# Editing a minibinder for an actinomycete protein

The starting design is an 80-residue minibinder that rests its third helix and the following loop against its target, with a smaller foothold around the start of helix 2. The target is a mycothiol-dependent maleylpyruvate isomerase metal-binding domain-containing protein from Actinomycetes.

Target sequence: MTGLAALAPGRRHQVIAAGFAGEVTATPDWDAPAPVDGWTARDVVAHLVQWFPAFLSDGGVRFEPVTIGSDPVAAWAAHSDRVQGLFDRGDAEFSHPMVGTMPLADAVDRFYTSDVFMHTWDLAQASGRRPPLDPEYAEQLLGGLAGMEDILRSSGQYGPAFPAPADADSVVRLAAFIGRDPAFGAERQVEPTSEAEGRGVGRDQVT

Starting design: SEDEIVDELLELLVEYFGLSDKLLIKAFRKFLKKNLPEVLEVIEESDDFDEVMEEIYKMYLAEMFSEIGFNSPRRRRRRR

Structure prediction before any mutation:
């Protein structure tokens, strides 16, 4: 896998959004708890689909929201395609009353692409899986977030950090830093979606 | 007056951080007016000018992050 940190913003989003799509396809129980306190797997997708259009609108960027309905796979595909299209707007600016002015591509990359990456962990953990996230990019995100720890905690964005295992890699350390229990997925062991259609084990079974 | 204090603080913050974005400067002024008691408390608790400026900026960023709904905003009830 090409290192995410070296990619241009549009390519980075393309790869990261595809990774999240894989976790959406692999999710067997949309009502299963996620590692974000009080969230289900469904809430993870809903958050990513719902918050960004409002943020874009406040920044003067028109964006048609997607309704999730009964097909989260199709909803994510439609939504991520629309976000990807933002990188085709050339030198468009994003002018947000709280964030200020920056190129649209940079706003998407800074505020959205990183959020998709971090929430890929959350969705996979709701089904007991560890997603194949890029450790170098996770390390880069963690380095930036660590410099703002007290800001992020006081904003209400994250819960308290969890202790990371001594041998944790950057992905696990990032998840723990942003308030996710690194042991969450192990307690939620769910059969992988290797079974034939309509025979999934653990639709609403949790061990 | 409170407006005079806010304007003086804003001028210091603009110079210290090199702010030139008109939207951001306007947002800072609104933040300072809204949170003046807490900001004055930061000023009274430290004689270190750099520490005071950095802390006020951190307070602004915390408000920004809490308002834009990034990542995992505080949830009081589950959603469907």
């Amino acid at each position: 896998m090409t290192g995410l940190a070296a990619l241009a913003p549009g390519r980075r989003h393309q790869v990261i959004a595809a990774g999240f799509a894989g976790e959406v396809t692999a999710t067997p129980d949309w009502d299963a708890p996620a590692p974000v306190d009080g969230w289900t797997a469904r809430d993870v997708v809903a958050h990513l689909v719902q918050w960004f259009p409002a943020f874009l609108s406040d920044g003067g960027v028109r964006f048609e929201p997607v309704t999730i309905g009964s097909d989260p796979v199709a909803a994510w595909a439609a939504h991520s395609d629309r976000v990807q299209g933002l990188f085709d707007r050339g030198d468009a600016e994003f002018s947000h009353p709280m964030v200020g002015t920056m190129p649209l591509a940079d706003a998407v990359d800074r505020f959205y692409t990183s959020d998709v990456f971090m929430h890929t962990w959350d969705l996979a953990q709701a089904s007991g899986r560890r997603p194949p996230l890029d450790p170098e990019y996770a390390e880069q995100l963690l380095g930036g977030l660590a410099g703002m720890e007290d800001i992020l905690r006081s904003s209400g964005q994250y819960g308290p950090a969890f202790p990371a295992p001594a041998d944790a890699d950057s992905v696990v350390r990032l998840a723990a830093f942003i308030g996710r229990d690194p042991a969450f997925g192990a307690e939620r062991q769910v059969e992988p979606t290797s079974e034939a259609e309509g025979r999934g084990v653990g639709r609403d079974q949790v061990t | 007056s409170e407006d005079e204090i806010v304007d003086e603080l804003l001028e210091l913050l603009v110079e210290y951080f090199g702010l030139s974005d008109k939207l951001l400067i306007k947002a800072f002024r609104k933040f300072l007016k809204k949170n003046l008691p807490e900001v004055l408390e930061v000023i009274e608790e430290s004689d270190d000018f750099d520490e005071v400026m950095e802390e006020i900026y951190k307070m602004y960023l915390a408000e920004m992050f809490s308002e834009i709904g990034f990542n995992s905003p505080r949830r009081r009830r589950r959603r469907r």

All structures and binding outcomes here are computed, not measured. Each mutant is made from the template, the best design so far, and its edits carry forward only if it improves on that template.

## S20->T and L23->A

Problem: The binder's loop residue S20 has no lasting target contact, while L23 in helix 2 leans on target S95. Could S20->T with L23->A cost the binder some grip?

Solution: Yes, the predicted grip loosens sharply, leaving no reliable pose. Losing leucine's bulk may matter, but the edits cannot be separated.

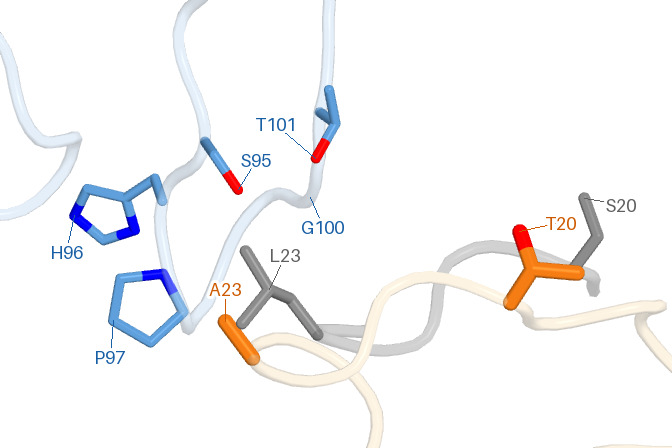
S20->T and L23->A near target S95, P97 and T101, with old side chains gray, new ones orange and target residues blue. In every panel, a dashed line is a polar contact in that particular model; only those that persist from model to model count as bonds in the text.

## P73->Y

Problem: P73, in the binder loop after helix 3, grazes target W39, H47, G156 and Q157. Does P73->Y compromise binding?

Solution: Yes, predicted binding suffers. Tyrosine meets target Y158 and G159 and forms a backbone hydrogen bond with Q157, but binder N71 loses hydrogen bonds to target H47 and D115. Proline may help shape this loop.

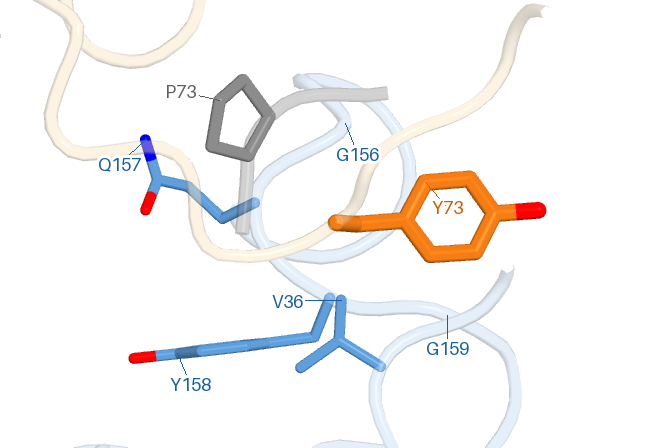
P73->Y near target Q157, Y158 and G159, with the old binder overlaid on the new pose.

## F70->I

Problem: The binder's loop residue F70 nestles against target W51, F111, D115 and M118, its backbone hydrogen-bonding to Q157. Is the F70->I mutant worse at binding than the template?

Solution: Yes, it is predicted to be worse. The M118 contact and Q157 bond disappear, as does binder N71's bond to target H47. The smaller side chain may seat this version of the loop less snugly.

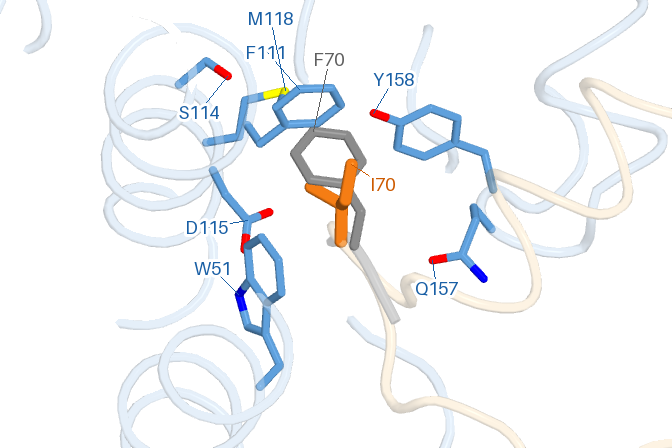
F70->I among target W51, F111, D115 and M118.

## K58->L

Problem: K58 in binder helix 3 lies against target I151. Is K58->L likely to gain or lose affinity?

Solution: It is predicted to lose affinity. Leucine still touches I151, so the contacts offer no explanation, though lysine's charge may suit nearby target D150.

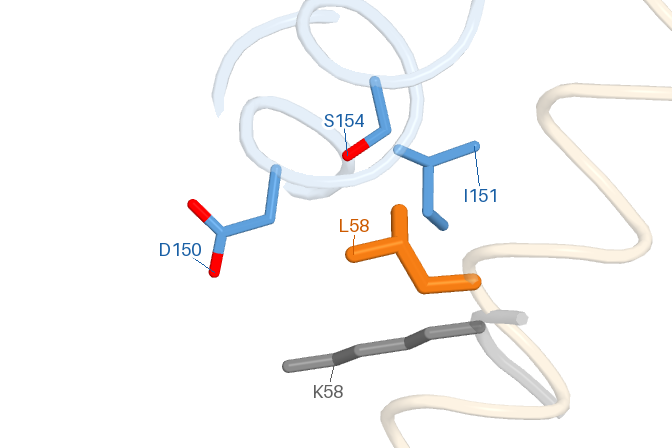
K58->L beside target D150, I151 and S154.

## L23->A and P73->Y

Problem: Binder L23 touches target S95, and binder P73 skims the surface near target Q157. Could L23->A with P73->Y weaken the grip?

Solution: Yes, the modelled grip is far weaker, with no convincing placement. P73->Y alone does less harm, which implicates the shortening of L23.

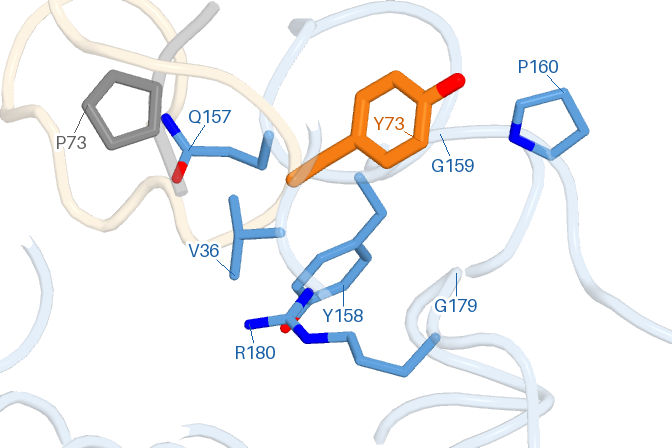
P73->Y near target Q157, Y158 and R180, with the mutant overlaid on the earlier pose.

## A27->P

Problem: A27 in binder helix 2 brushes target P97 and M98. Does A27->P compromise binding?

Solution: Yes, severely in the prediction, which settles on no dependable complex. Proline cannot donate a backbone hydrogen bond and probably disrupts the helix.

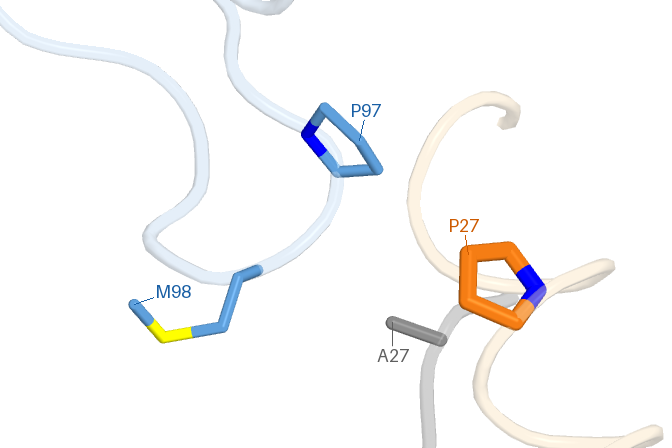
A27->P beside target P97 and M98.

## D21->N

Problem: The binder's loop residue D21 contacts target G100 and hydrogen-bonds to T101's backbone and side chain. Is the D21->N mutant a worse binder than the template?

Solution: Yes, it is predicted to be far worse, with no trustworthy pose. Asparagine is similar in size, so the site probably depends on aspartate's charge and its oxygens as hydrogen bond acceptors.

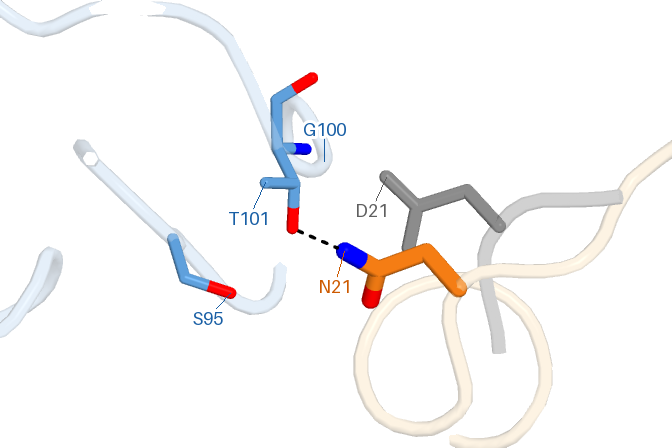
D21->N near target S95, G100 and T101.

## L23->K

Problem: L23->K puts a charge where the binder's leucine meets target S95. Should affinity rise or fall?

Solution: It is expected to fall. Lysine hydrogen-bonds to S95 and reaches target P97, while binder A62 leaves target S155. The new bonds may not repay the cost of drawing a charge out of water.

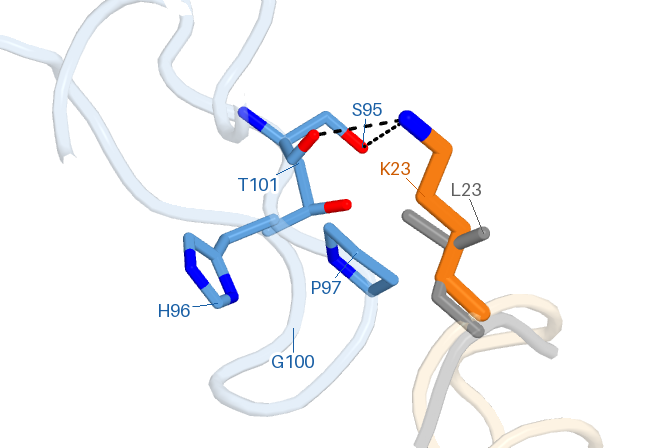
L23->K near target S95, H96 and P97.

## A27->G

Problem: A27->G removes the binder methyl group lying lightly against target P97 and M98. Could that cost some grip?

Solution: Yes, the predicted grip loosens greatly, and the pose becomes uncertain. Glycine, like proline, forms helices poorly, suggesting that alanine steadies helix 2.

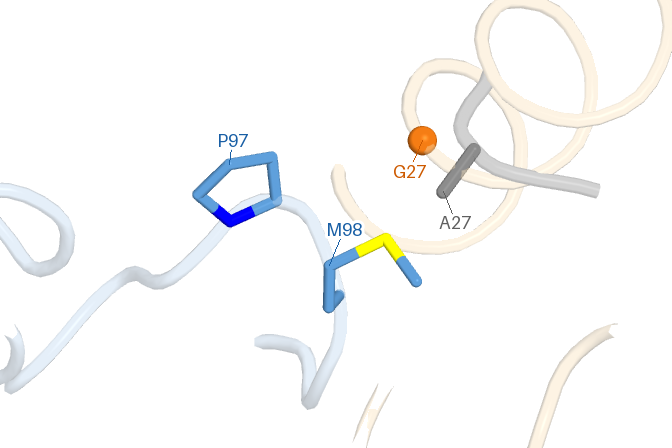
A27->G beside target P97 and M98.

## L23->A and Y60->F

Problem: Binder L23 rests on target S95, while Y60 in binder helix 3 touches target M98 and hydrogen-bonds to its backbone. Does L23->A with Y60->F compromise binding?

Solution: Yes, modelled binding drops steeply, without a credible pose. Phenylalanine lacks tyrosine's bonding hydroxyl, but L23->A could account for the loss by itself.

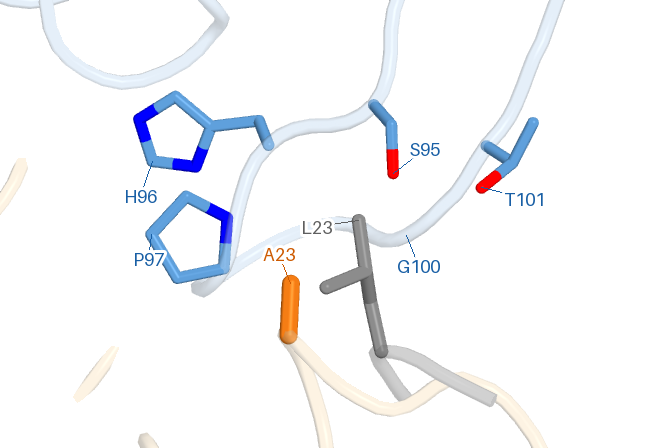
L23->A near target S95, H96 and P97.

## Y60->I and F70->Y

Problem: Binder Y60 bonds to target M98, and binder F70 sits against target W51 and F111. Is the mutant with Y60->I and F70->Y worse than the template?

Solution: Yes, it is computed to be much worse and cannot be placed reliably. Removing the hydroxyl at 60 or crowding one in at 70 could be responsible.

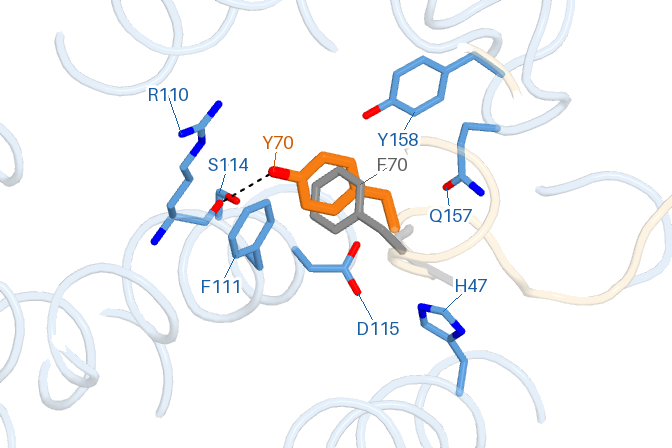
F70->Y near target H47, F111 and D115.

## L23->K and N71->F

Problem: Binder L23 contacts target S95. The binder's loop residue N71 touches target Y158 and hydrogen-bonds to D115 and R180, while its backbone bonds to H47, D115 and H119. Is L23->K with N71->F likely to gain or lose affinity?

Solution: A large loss is predicted, with no clear bound arrangement. L23->K alone costs less, suggesting that a bulky ring fits poorly among the polar groups around position 71.

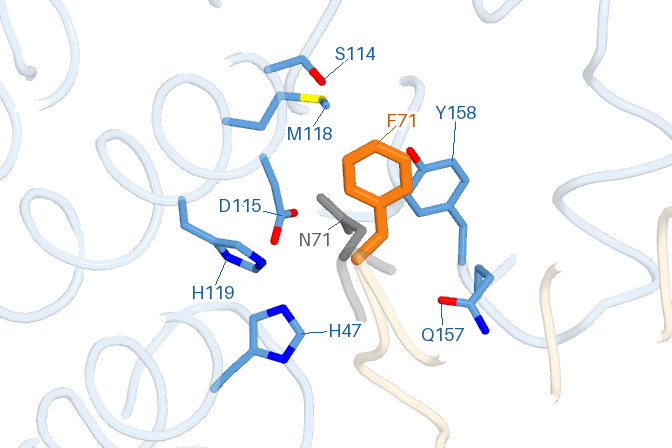
N71->F among target H47, D115, H119 and Y158.

## E63->M and P73->H

Problem: E63 in binder helix 3 only just reaches target M98, and binder P73 lightly meets target W39 and its neighbours. Could E63->M with P73->H loosen the grip?

Solution: Yes, the predicted grip loosens. Methionine settles on M98 and histidine on target Y158, but binder A62 and F65 lose contacts with target S155, I151 and Q157. Either edit might shift helix 3.

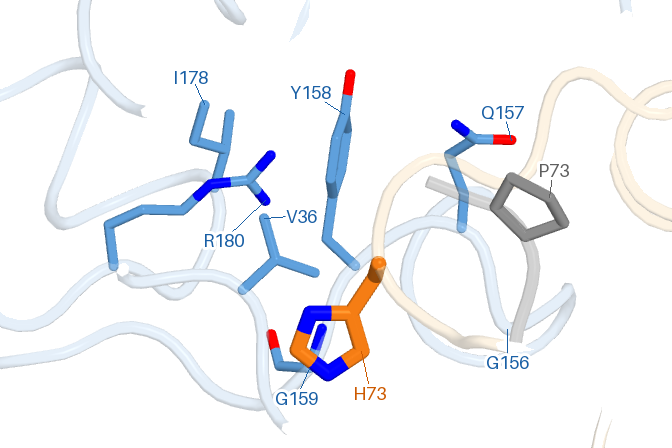
P73->H near target Q157, Y158 and R180, with the old binder overlaid on the new pose.

## L24->Y

Problem: L24 in binder helix 2 makes glancing contact with target M98 and V99. Does L24->Y compromise binding?

Solution: Yes, predicted binding is far poorer, and no firm pose emerges. Such light contacts explain little, though the ring might disturb the binder's own packing.

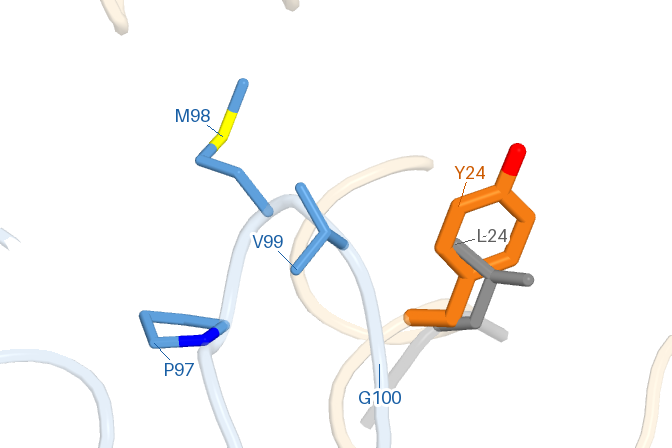
L24->Y near target P97, M98 and V99.

## F70->I and N71->G

Problem: Binder F70 lies against target W51, F111, D115 and M118, while binder N71's side chain engages target D115, Y158 and R180. Is the mutant with F70->I and N71->G worse at binding?

Solution: No, it is predicted to be better, and it becomes the template. I70 gives up M118, while G71 keeps the backbone bonds to target H47, D115 and H119. Binder S72 gains contact with target V36 and a backbone bond with Q157, although binder F65 loses its Q157 bond and S66 leaves target S155.

Since F70->I alone is unfavorable, glycine makes the difference here, perhaps by letting the loop bend more comfortably. Its effect without I70 is untested.

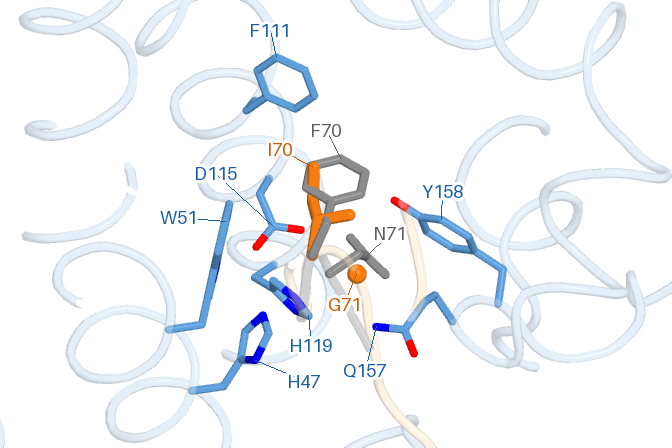
F70->I and N71->G among target H47, W51, F111, D115 and H119.

## F65->I

Problem: In the new template, F65 in helix 3 presses against target M148, I151 and L152. Is F65->I likely to gain or lose affinity?

Solution: It is predicted to gain affinity, and the edit is kept. Isoleucine instead meets target S155 and Q157, and binder S66 regains S155. A smaller hydrophobic side chain may let the helix end settle more closely.

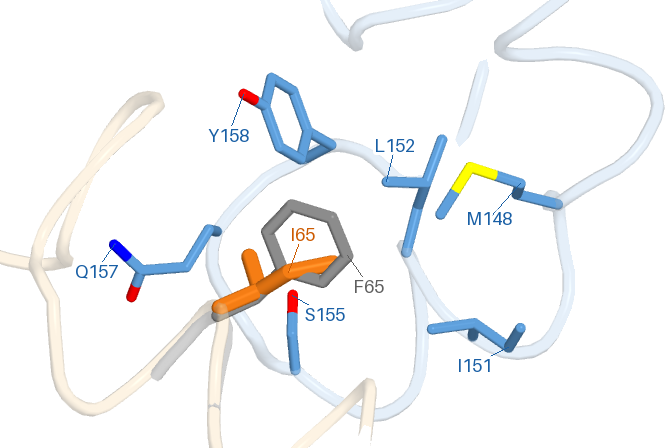
F65->I near target M148, I151, S155 and Q157.

## What this target wants

The best design carries F65->I, F70->I and N71->G. It has a confidently modelled interface and is predicted to bind far better than the start.

Final design: SEDEIVDELLELLVEYFGLSDKLLIKAFRKFLKKNLPEVLEVIEESDDFDEVMEEIYKMYLAEMISEIGIGSPRRRRRRR

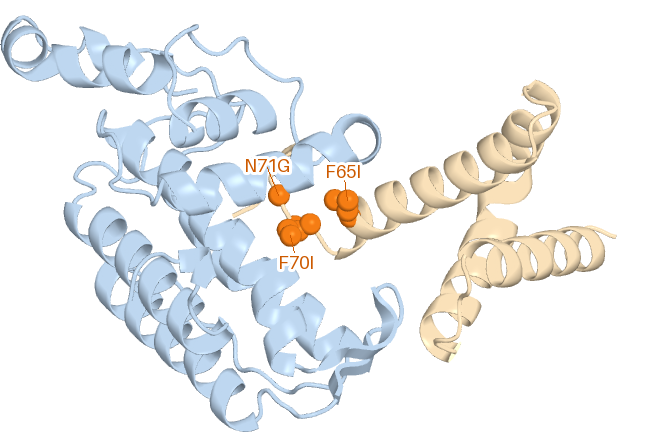
The final complex, with the target pale blue, the binder pale orange and the changed side chains as orange spheres.

The predictions favor a binder loop that offers its backbone to target H47, D115, H119 and Q157. That means isoleucine at 70 paired with glycine at 71, followed by S72, which bonds to target R180, and proline rather than an aromatic residue at 73. Binder I68 and I70 supply hydrophobic cover for target W51, F55 and F111.

On binder helix 3, they favor compact isoleucine at 65 and lysine at 58, which forms a salt bridge with target D150 in the final model. Binder Y60 keeps its bond to target M98, though no mutant isolates its value.

Around helix 2, they favor charged D21 facing target T101, leucines at 23 and 24, and helix-forming alanine at 27. They argue against helix breakers there, against bulk at 71, and against assuming that added contacts mean a tighter grip.